A tryptophan on a beta strand is the landmark of this site on the target, an acetyltransferase. Around it lie a phenylalanine, a tyrosine and several leucines, with charged residues toward the edges. The binder is a helical minibinder of 69 residues. All structures and changes in binding here are computed from modelled interfaces, and none is measured.

Target sequence: MNEIEKMLAGELYDANYNSELTKKRLKAKELCKKYNDCDVRDSDTKKAILEQLFGKKIDILEIEPNFYCDYGFNISLGKNFYANHNLVILDANKVEFGDNVFIGPNCGFYTAGHPLDYVSRNKGLEYAKPIKIGNNVWIGGNVCVLPGVTIGDNVVIGAGSVVRKDIPANCLVAGNPGKIIKRL

Starting binder: SLSPEEKAEEIEELKSQLREAAENGSMRKQIADVFIEFLDQLLDSDLDFTKEELRIIGDAIFSFSRRKS

Backbone model:
């Protein structure tokens, strides 16, 4: 398998010295910079930049600047998606959002991880596990979602939480680590 | 768990703060309206809540709000 195939398969891959992956991340950085510097009132240009970055059409409410991601093309956004300032998506694997997802400021969705073995880590090897967010999900500010997490429909995540395990539908989650506080 | 009256009082206070945030521009009106609708669904439900659970919900809601300039 090539490095992109390894990355998407969740296997150890050369994230740091593969020229194709590095070129793709540089392109995403350029597009993120253009988006973040764009006149916030120029809705057409903002949408065009995001569609180029994601490689697909979008029907979102708004992504507040600044926005950052590693690749862009692994991100799928549902209808009426809203993200407050400083959203970071490390999309070395798929990060999928359903419809009506509202994300507070300073949130992160991190598919990327490093091996515990320092020899592999020092060679620049990484792995990435996908993240999937359902419909009607609302995430408070300063939340991070860790590699491989699936969040079901109708979930509220309290501000400041660290989500490291799958969350079933219809619940309120809070804390570090995130725990189910209430069924909704 | 809060009584139905206490639940209603806490939820109506959160809704009042949301209306104020939308009016003064600290939160986008479309977002505040989504949260008000959600709170109305909780109010209309048979679910009971503790004060702490509603506080967690409120903190998540108001993390979307900008502080006053």

That tryptophan is Trp138, and the binder's second and third helices both rest on it. Each mutant is made from the incumbent, meaning the best design so far, and compared with it. Mutations are always in the binder.

The mutant with Arg28 to Phe and Phe64 to Val is predicted to bind the target better and becomes the incumbent. Loop position 28 trades a salt bridge with target Glu64 for packing against target Leu61 and Glu62, while keeping Tyr82. On helix 3, Val64 still meets the target's Tyr82, Phe102 and Ile103 but loses Gly104 and a backbone hydrogen bond to Asn84. The new ring at 28 may supply the gain by covering nonpolar surface, though the mutations are not tested separately.

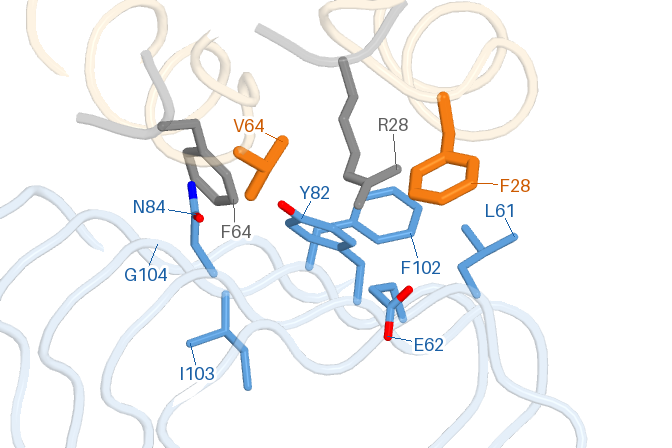
Arg28 to Phe and Phe64 to Val, with old side chains gray, new ones orange, and target residues including Leu61, Tyr82 and Phe102 blue. Dashes in these pictures mark polar contacts in a single prediction; only those that persist from model to model count as bonds in the text.

Against the incumbent, the mutant with Gln30 to Val, Ile31 to Leu and Arg66 to Tyr loses heavily on predicted affinity. The two helix 2 positions keep their partners. Loop residue Tyr66, however, only grazes target Tyr82 and Asn84, where arginine formed a salt bridge with target Glu64. Losing that charge pair is a plausible cost.

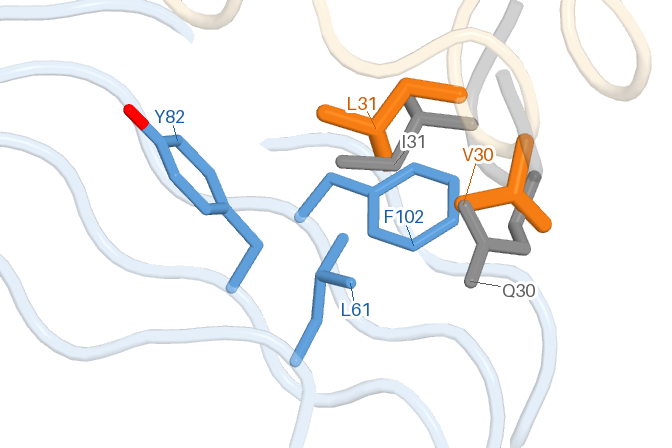
Gln30 to Val and Ile31 to Leu beside target Leu61, Tyr82 and Phe102.

With Phe28 to Val, Ile31 to Glu and Ile56 to Val, predicted binding goes down sharply. No reliable pose emerges, so there are no new contacts to read. I suspect that a carboxylate at 31 sits badly among the target's Leu61, Tyr82 and Phe102, but the other two mutations also remove nonpolar bulk.

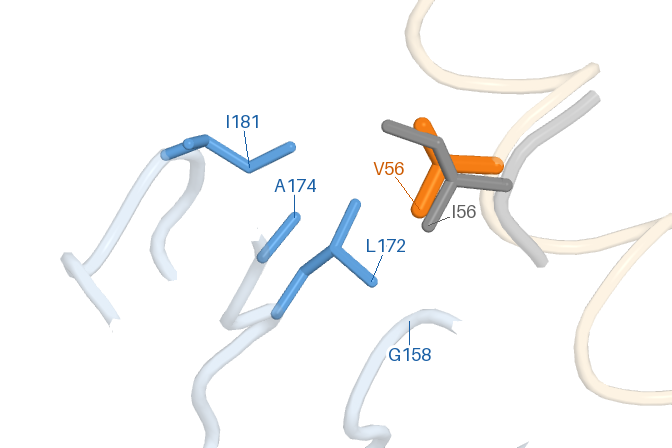
Ile56 to Val near target Leu172, Ala174 and Ile181.

The mutant with Asp48 to Glu, Ile56 to Leu and Arg66 to Met is expected to bind much worse. Glu48 keeps the loop's backbone hydrogen bond to target Lys182, and Leu56 on helix 3 adds target Leu172 to its contact with Ala174. Met66 cannot pair with target Glu64, which again points toward the missing arginine. Binder Ser63 also loses a hydrogen bond to the backbone of target Ile139.

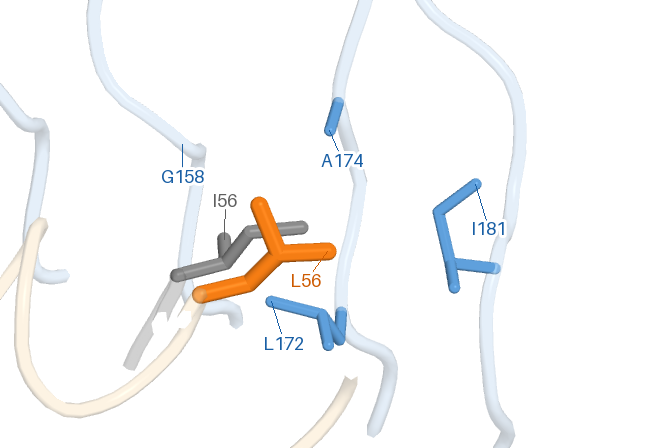
Ile56 to Leu with target Gly158, Leu172 and Ala174.

Ala60 to Val with Arg67 to Pro wins on predicted affinity, and both carry forward. Alanine on helix 3 hardly reached the target, whereas valine packs against its Trp138, Ile139, Gly140, Val156 and Gly158. Glycines have no side chain, so they can leave a shallow hollow for a small branched residue to fill. Position 67 has no stable contact before or after, making valine the likelier contributor.

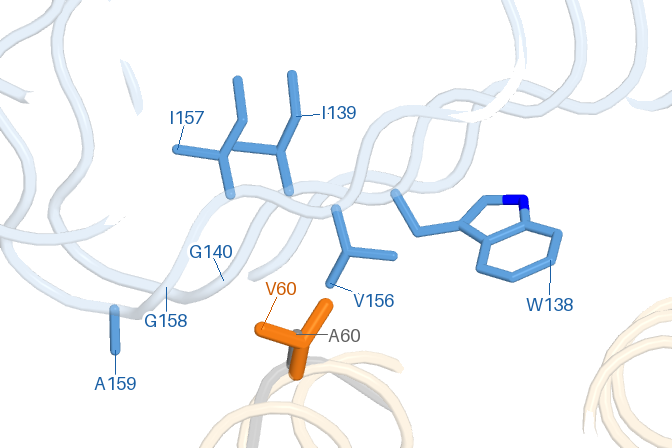
Ala60 to Val among target Trp138, Gly140, Val156 and Gly158.

What happens to computed binding with Glu53 to Ser and Val60 to Met is that it falls a long way. Serine gives up helix 3's salt bridge to target Lys182 and its packing on Leu172. Met60 retains target Trp138 and Gly158 and gains a backbone hydrogen bond, but loses Ile139, Gly140 and Val156. Binder residues 47 and 49 also leave target Leu184, so the longer side chain may be shifting the fit.

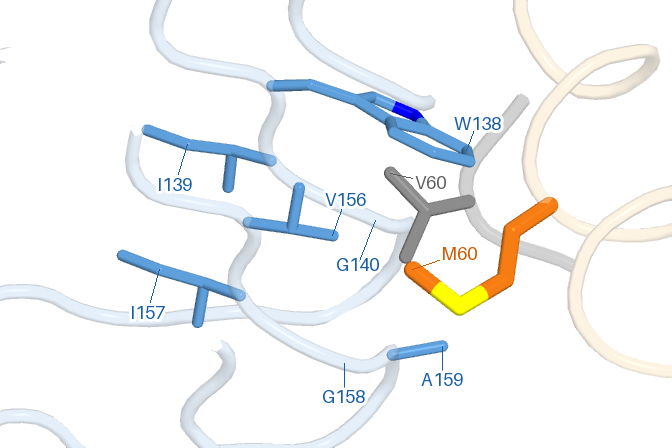
Val60 to Met beside target Trp138, Val156 and Gly158.

The mutant with Phe28 to Val and Leu47 to Trp is predicted to bind far worse. Val28 reaches only target Tyr82, giving up Leu61 and Glu62, and binder Gln30 comes off target Leu61 too. In the loop after helix 2, Trp47 meets target Leu184 as leucine did, but binder Phe38 loses that contact. Too little bulk at 28 and too much at 47 could both matter.

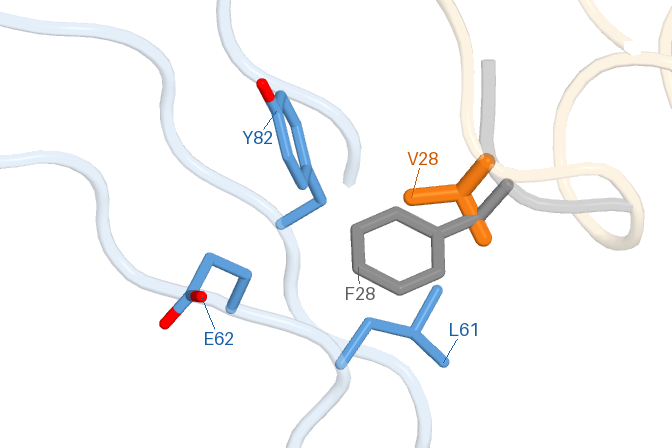
Phe28 to Val with target Leu61, Glu62 and Tyr82.

Against the incumbent, the mutant with Phe28 to Asn, Phe38 to Tyr and Arg66 to Met loses on modelled affinity. Small, polar Asn28 has no lasting hold on the target. Tyr38 on helix 2 keeps target Trp138 but drops Leu184, and Met66 forfeits the salt bridge. All three lose something, so the cost cannot be assigned.

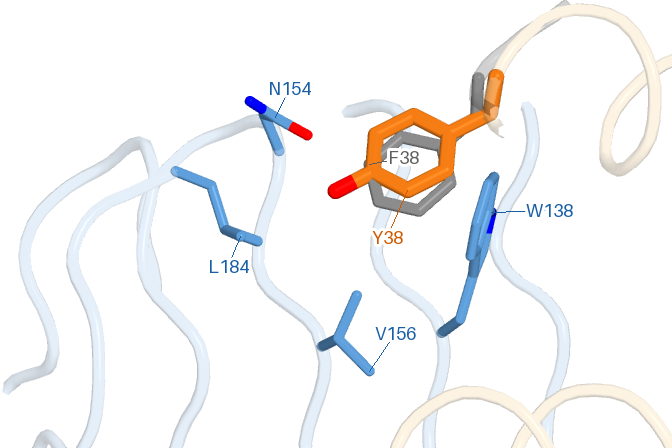
Phe38 to Tyr near target Trp138, Val156 and Leu184.

With Gln30 to Glu, Glu53 to Asp and Ile56 to Val, predicted binding drops steeply. The shorter Asp53 preserves the salt bridge with target Lys182 but no longer packs against it or Leu172. Glu30 still touches target Leu61, now with a charge, and position 56 remains marginal. These modest contact changes do not fully explain so large a drop.

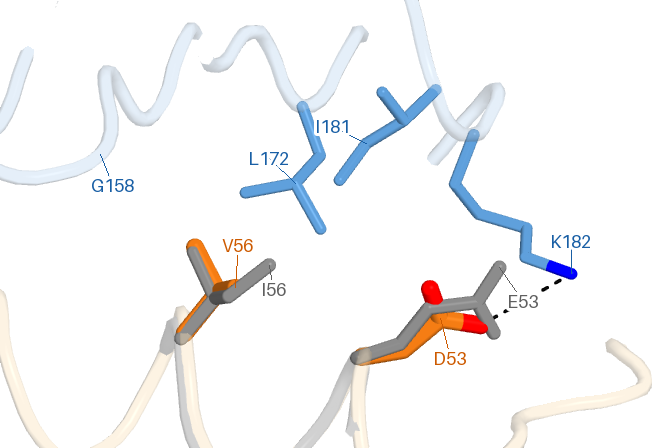
Glu53 to Asp and Ile56 to Val beside target Leu172, Ile181 and Lys182.

The mutant with Val34 to Ser and Val60 to Ile is expected to bind worse. Ser34 on helix 2 holds target Phe102 but lets go of Trp138. Ile60 stays in the hollow, exchanging target Ile139 for Ile157, while binder Glu53 slips off target Leu172. Weaker coverage of the tryptophan is one possible cause, and slight crowding at 60 is another.

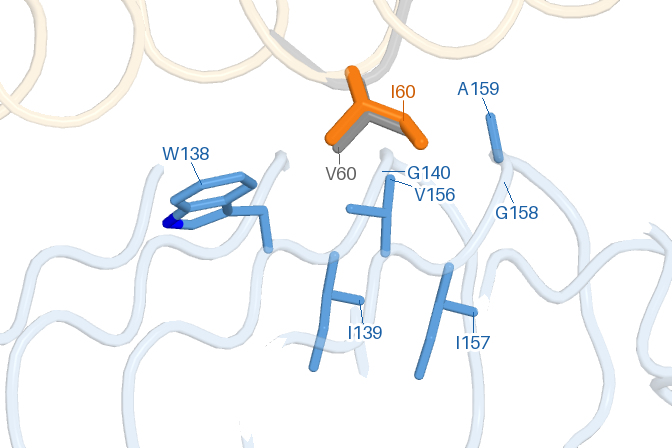
Val60 to Ile among target Trp138, Val156, Ile157 and Gly158.

Phe49 to His with Glu53 to Asp loses to the incumbent on predicted affinity. His49 gains a hydrogen bond to the backbone of target Arg183 but abandons Leu184, and neighboring Asp48 loses its bond to target Lys182. This time Asp53 keeps both packing and salt bridge, which suggests the trouble lies in making loop position 49 more polar.

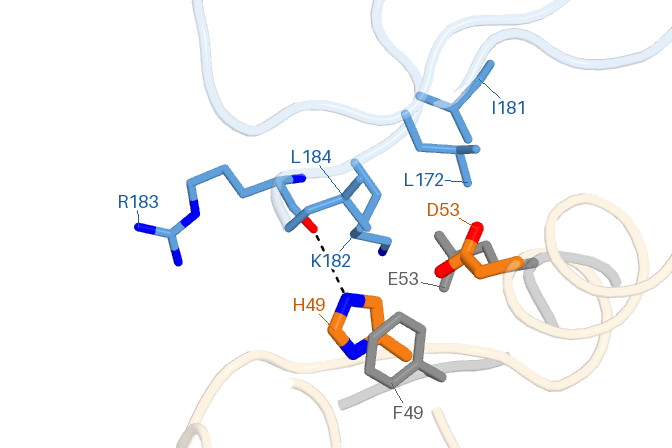
Phe49 to His and Glu53 to Asp with target Lys182, Arg183 and Leu184.

What happens to modelled binding with Ile31 to Leu, Ser63 to Ile and Val64 to Ser is that it goes down substantially. Leu31 keeps its partners, and Ile63 adds packing on target Pro105 and Gly140. Ser64 merely brushes the target's Tyr82 and Phe102, where valine packed against both and Ile103. A small hydroxyl side chain probably covers this aromatic patch poorly.

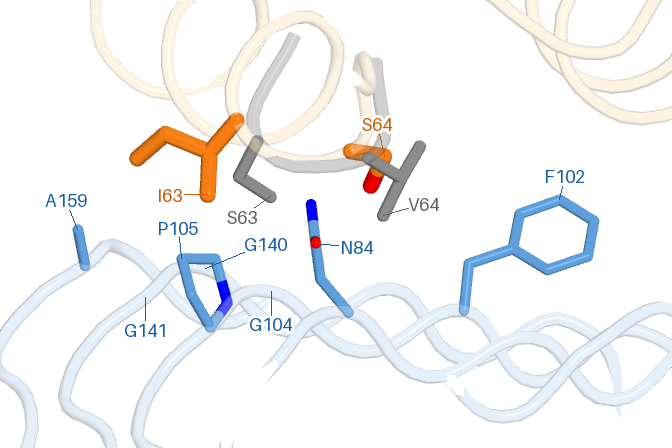
Ser63 to Ile and Val64 to Ser near target Phe102, Pro105 and Gly140.

The mutant with Phe49 to Glu and Arg66 to Gln is predicted to bind worse. Glu49 stays against target Lys182 but, like histidine, loses Leu184. Gln66 replaces the salt bridge to target Glu64 with a neutral hydrogen bond. Polar stand-ins seem to recover only part of what the ring and the charge provided.

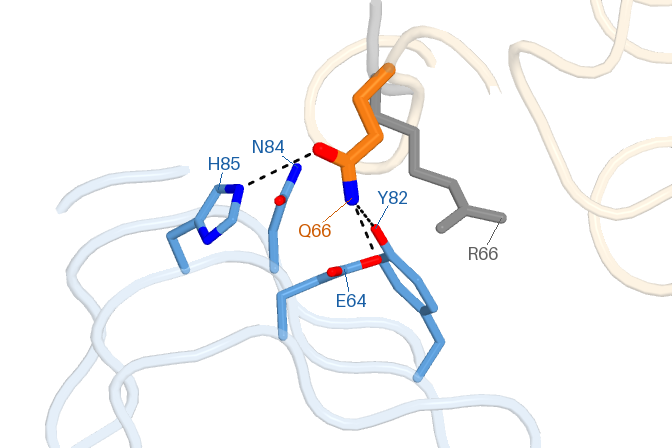
Arg66 to Gln beside target Glu64, Tyr82 and Asn84.

Against the incumbent, the mutant with Phe28 to Glu, Phe35 to Leu and Ser63 to Ala loses on computed affinity. Leu35 on helix 2 still meets target Phe102 and Trp138, and Ala63 keeps the backbone bond to target Asn84 while adding Gly140. Glu28 makes no consistent contact and is the main suspect, since it brings an acid near target Glu62.

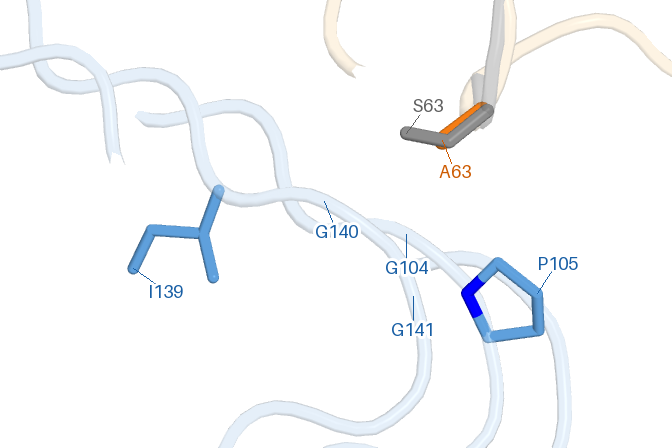
Ser63 to Ala near target Pro105, Gly140 and Gly141.

With Ile61 to Met, Phe62 to Met and Val64 to Met, predicted binding goes up, and this mutant becomes the incumbent. On helix 3, Met61 reaches target Trp138, which isoleucine had stopped touching. Met64 keeps valine's partners and adds target Gly104, while position 62 stays off the interface. Methionine's flexible, nonpolar chain may adapt well to these aromatic surfaces.

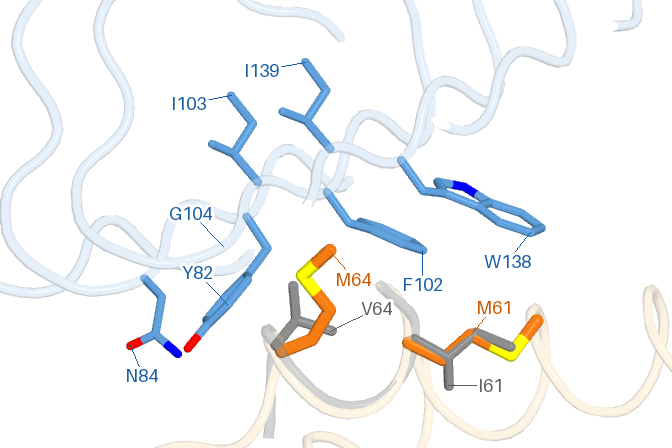
Ile61 to Met and Val64 to Met with target Tyr82, Phe102, Gly104 and Trp138.

The mutant with Ala21 to Leu, Asp48 to Glu and Ser65 to Ile is predicted to bind better, and all three are kept. Leu21 on helix 1 is away from the target, and positions 48 and 65 keep their backbone bonds to target Lys182 and Asn84. Elsewhere, binder Arg66 gains a salt bridge with target Glu62 and Pro67 packs on target Glu64, while Met61 leaves Trp138. The mutated residues' own contacts do not explain the gain, which may come from a repositioned tail.

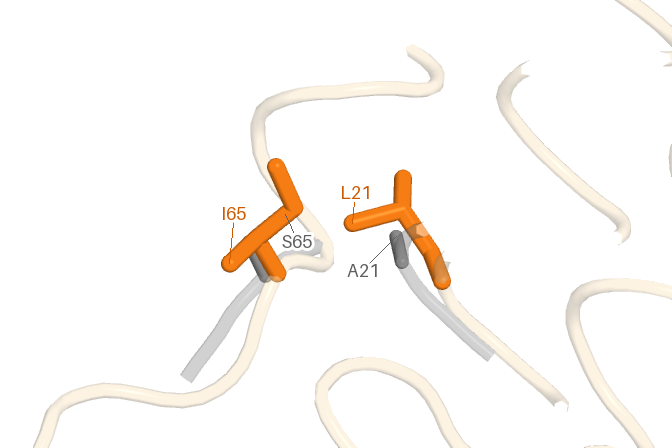
Ala21 to Leu and Ser65 to Ile, with no target residue close enough to draw.

That mutant is the best overall, with a confidently modelled interface and far better predicted binding than the starting design.

Final binder: SLSPEEKAEEIEELKSQLRELAENGSMFKQIADVFIEFLDQLLDSDLEFTKEELRIIGDVMMSMIRPKS

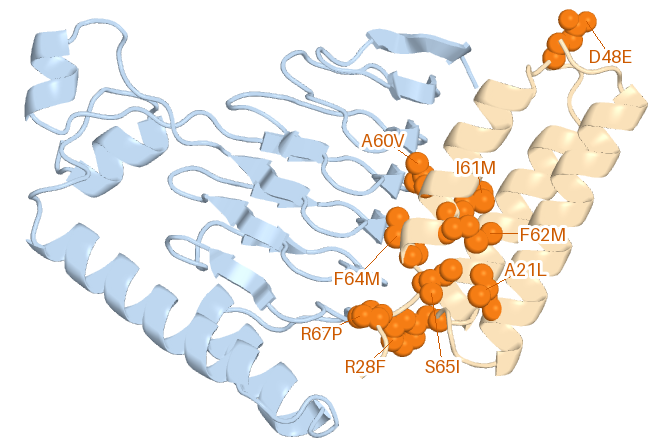
The final complex, with the target pale blue, the binder pale orange and side chains that differ from the start as orange spheres.

For this target, the predictions favor a broad nonpolar face with charge pairs at its edges, though every mutant combines mutations and single-position preferences are inferred. Binder Val34, Phe35 and Phe38 cover target Trp138, with compact Val60 in the hollow beside it. Phe28, Ile31 and Met64 cover the target patch formed by Leu61, Tyr82 and Phe102, while Leu47 and Phe49 hold target Leu184. At the edges, the predictions favor a glutamate at 53 for target Lys182 and an arginine at 66 for target Glu62 and Glu64. They argue against small or polar replacements at 28, 34, 49 and 64, a charge at 31, anything larger than valine at 60, and removing the charge at 53 or 66.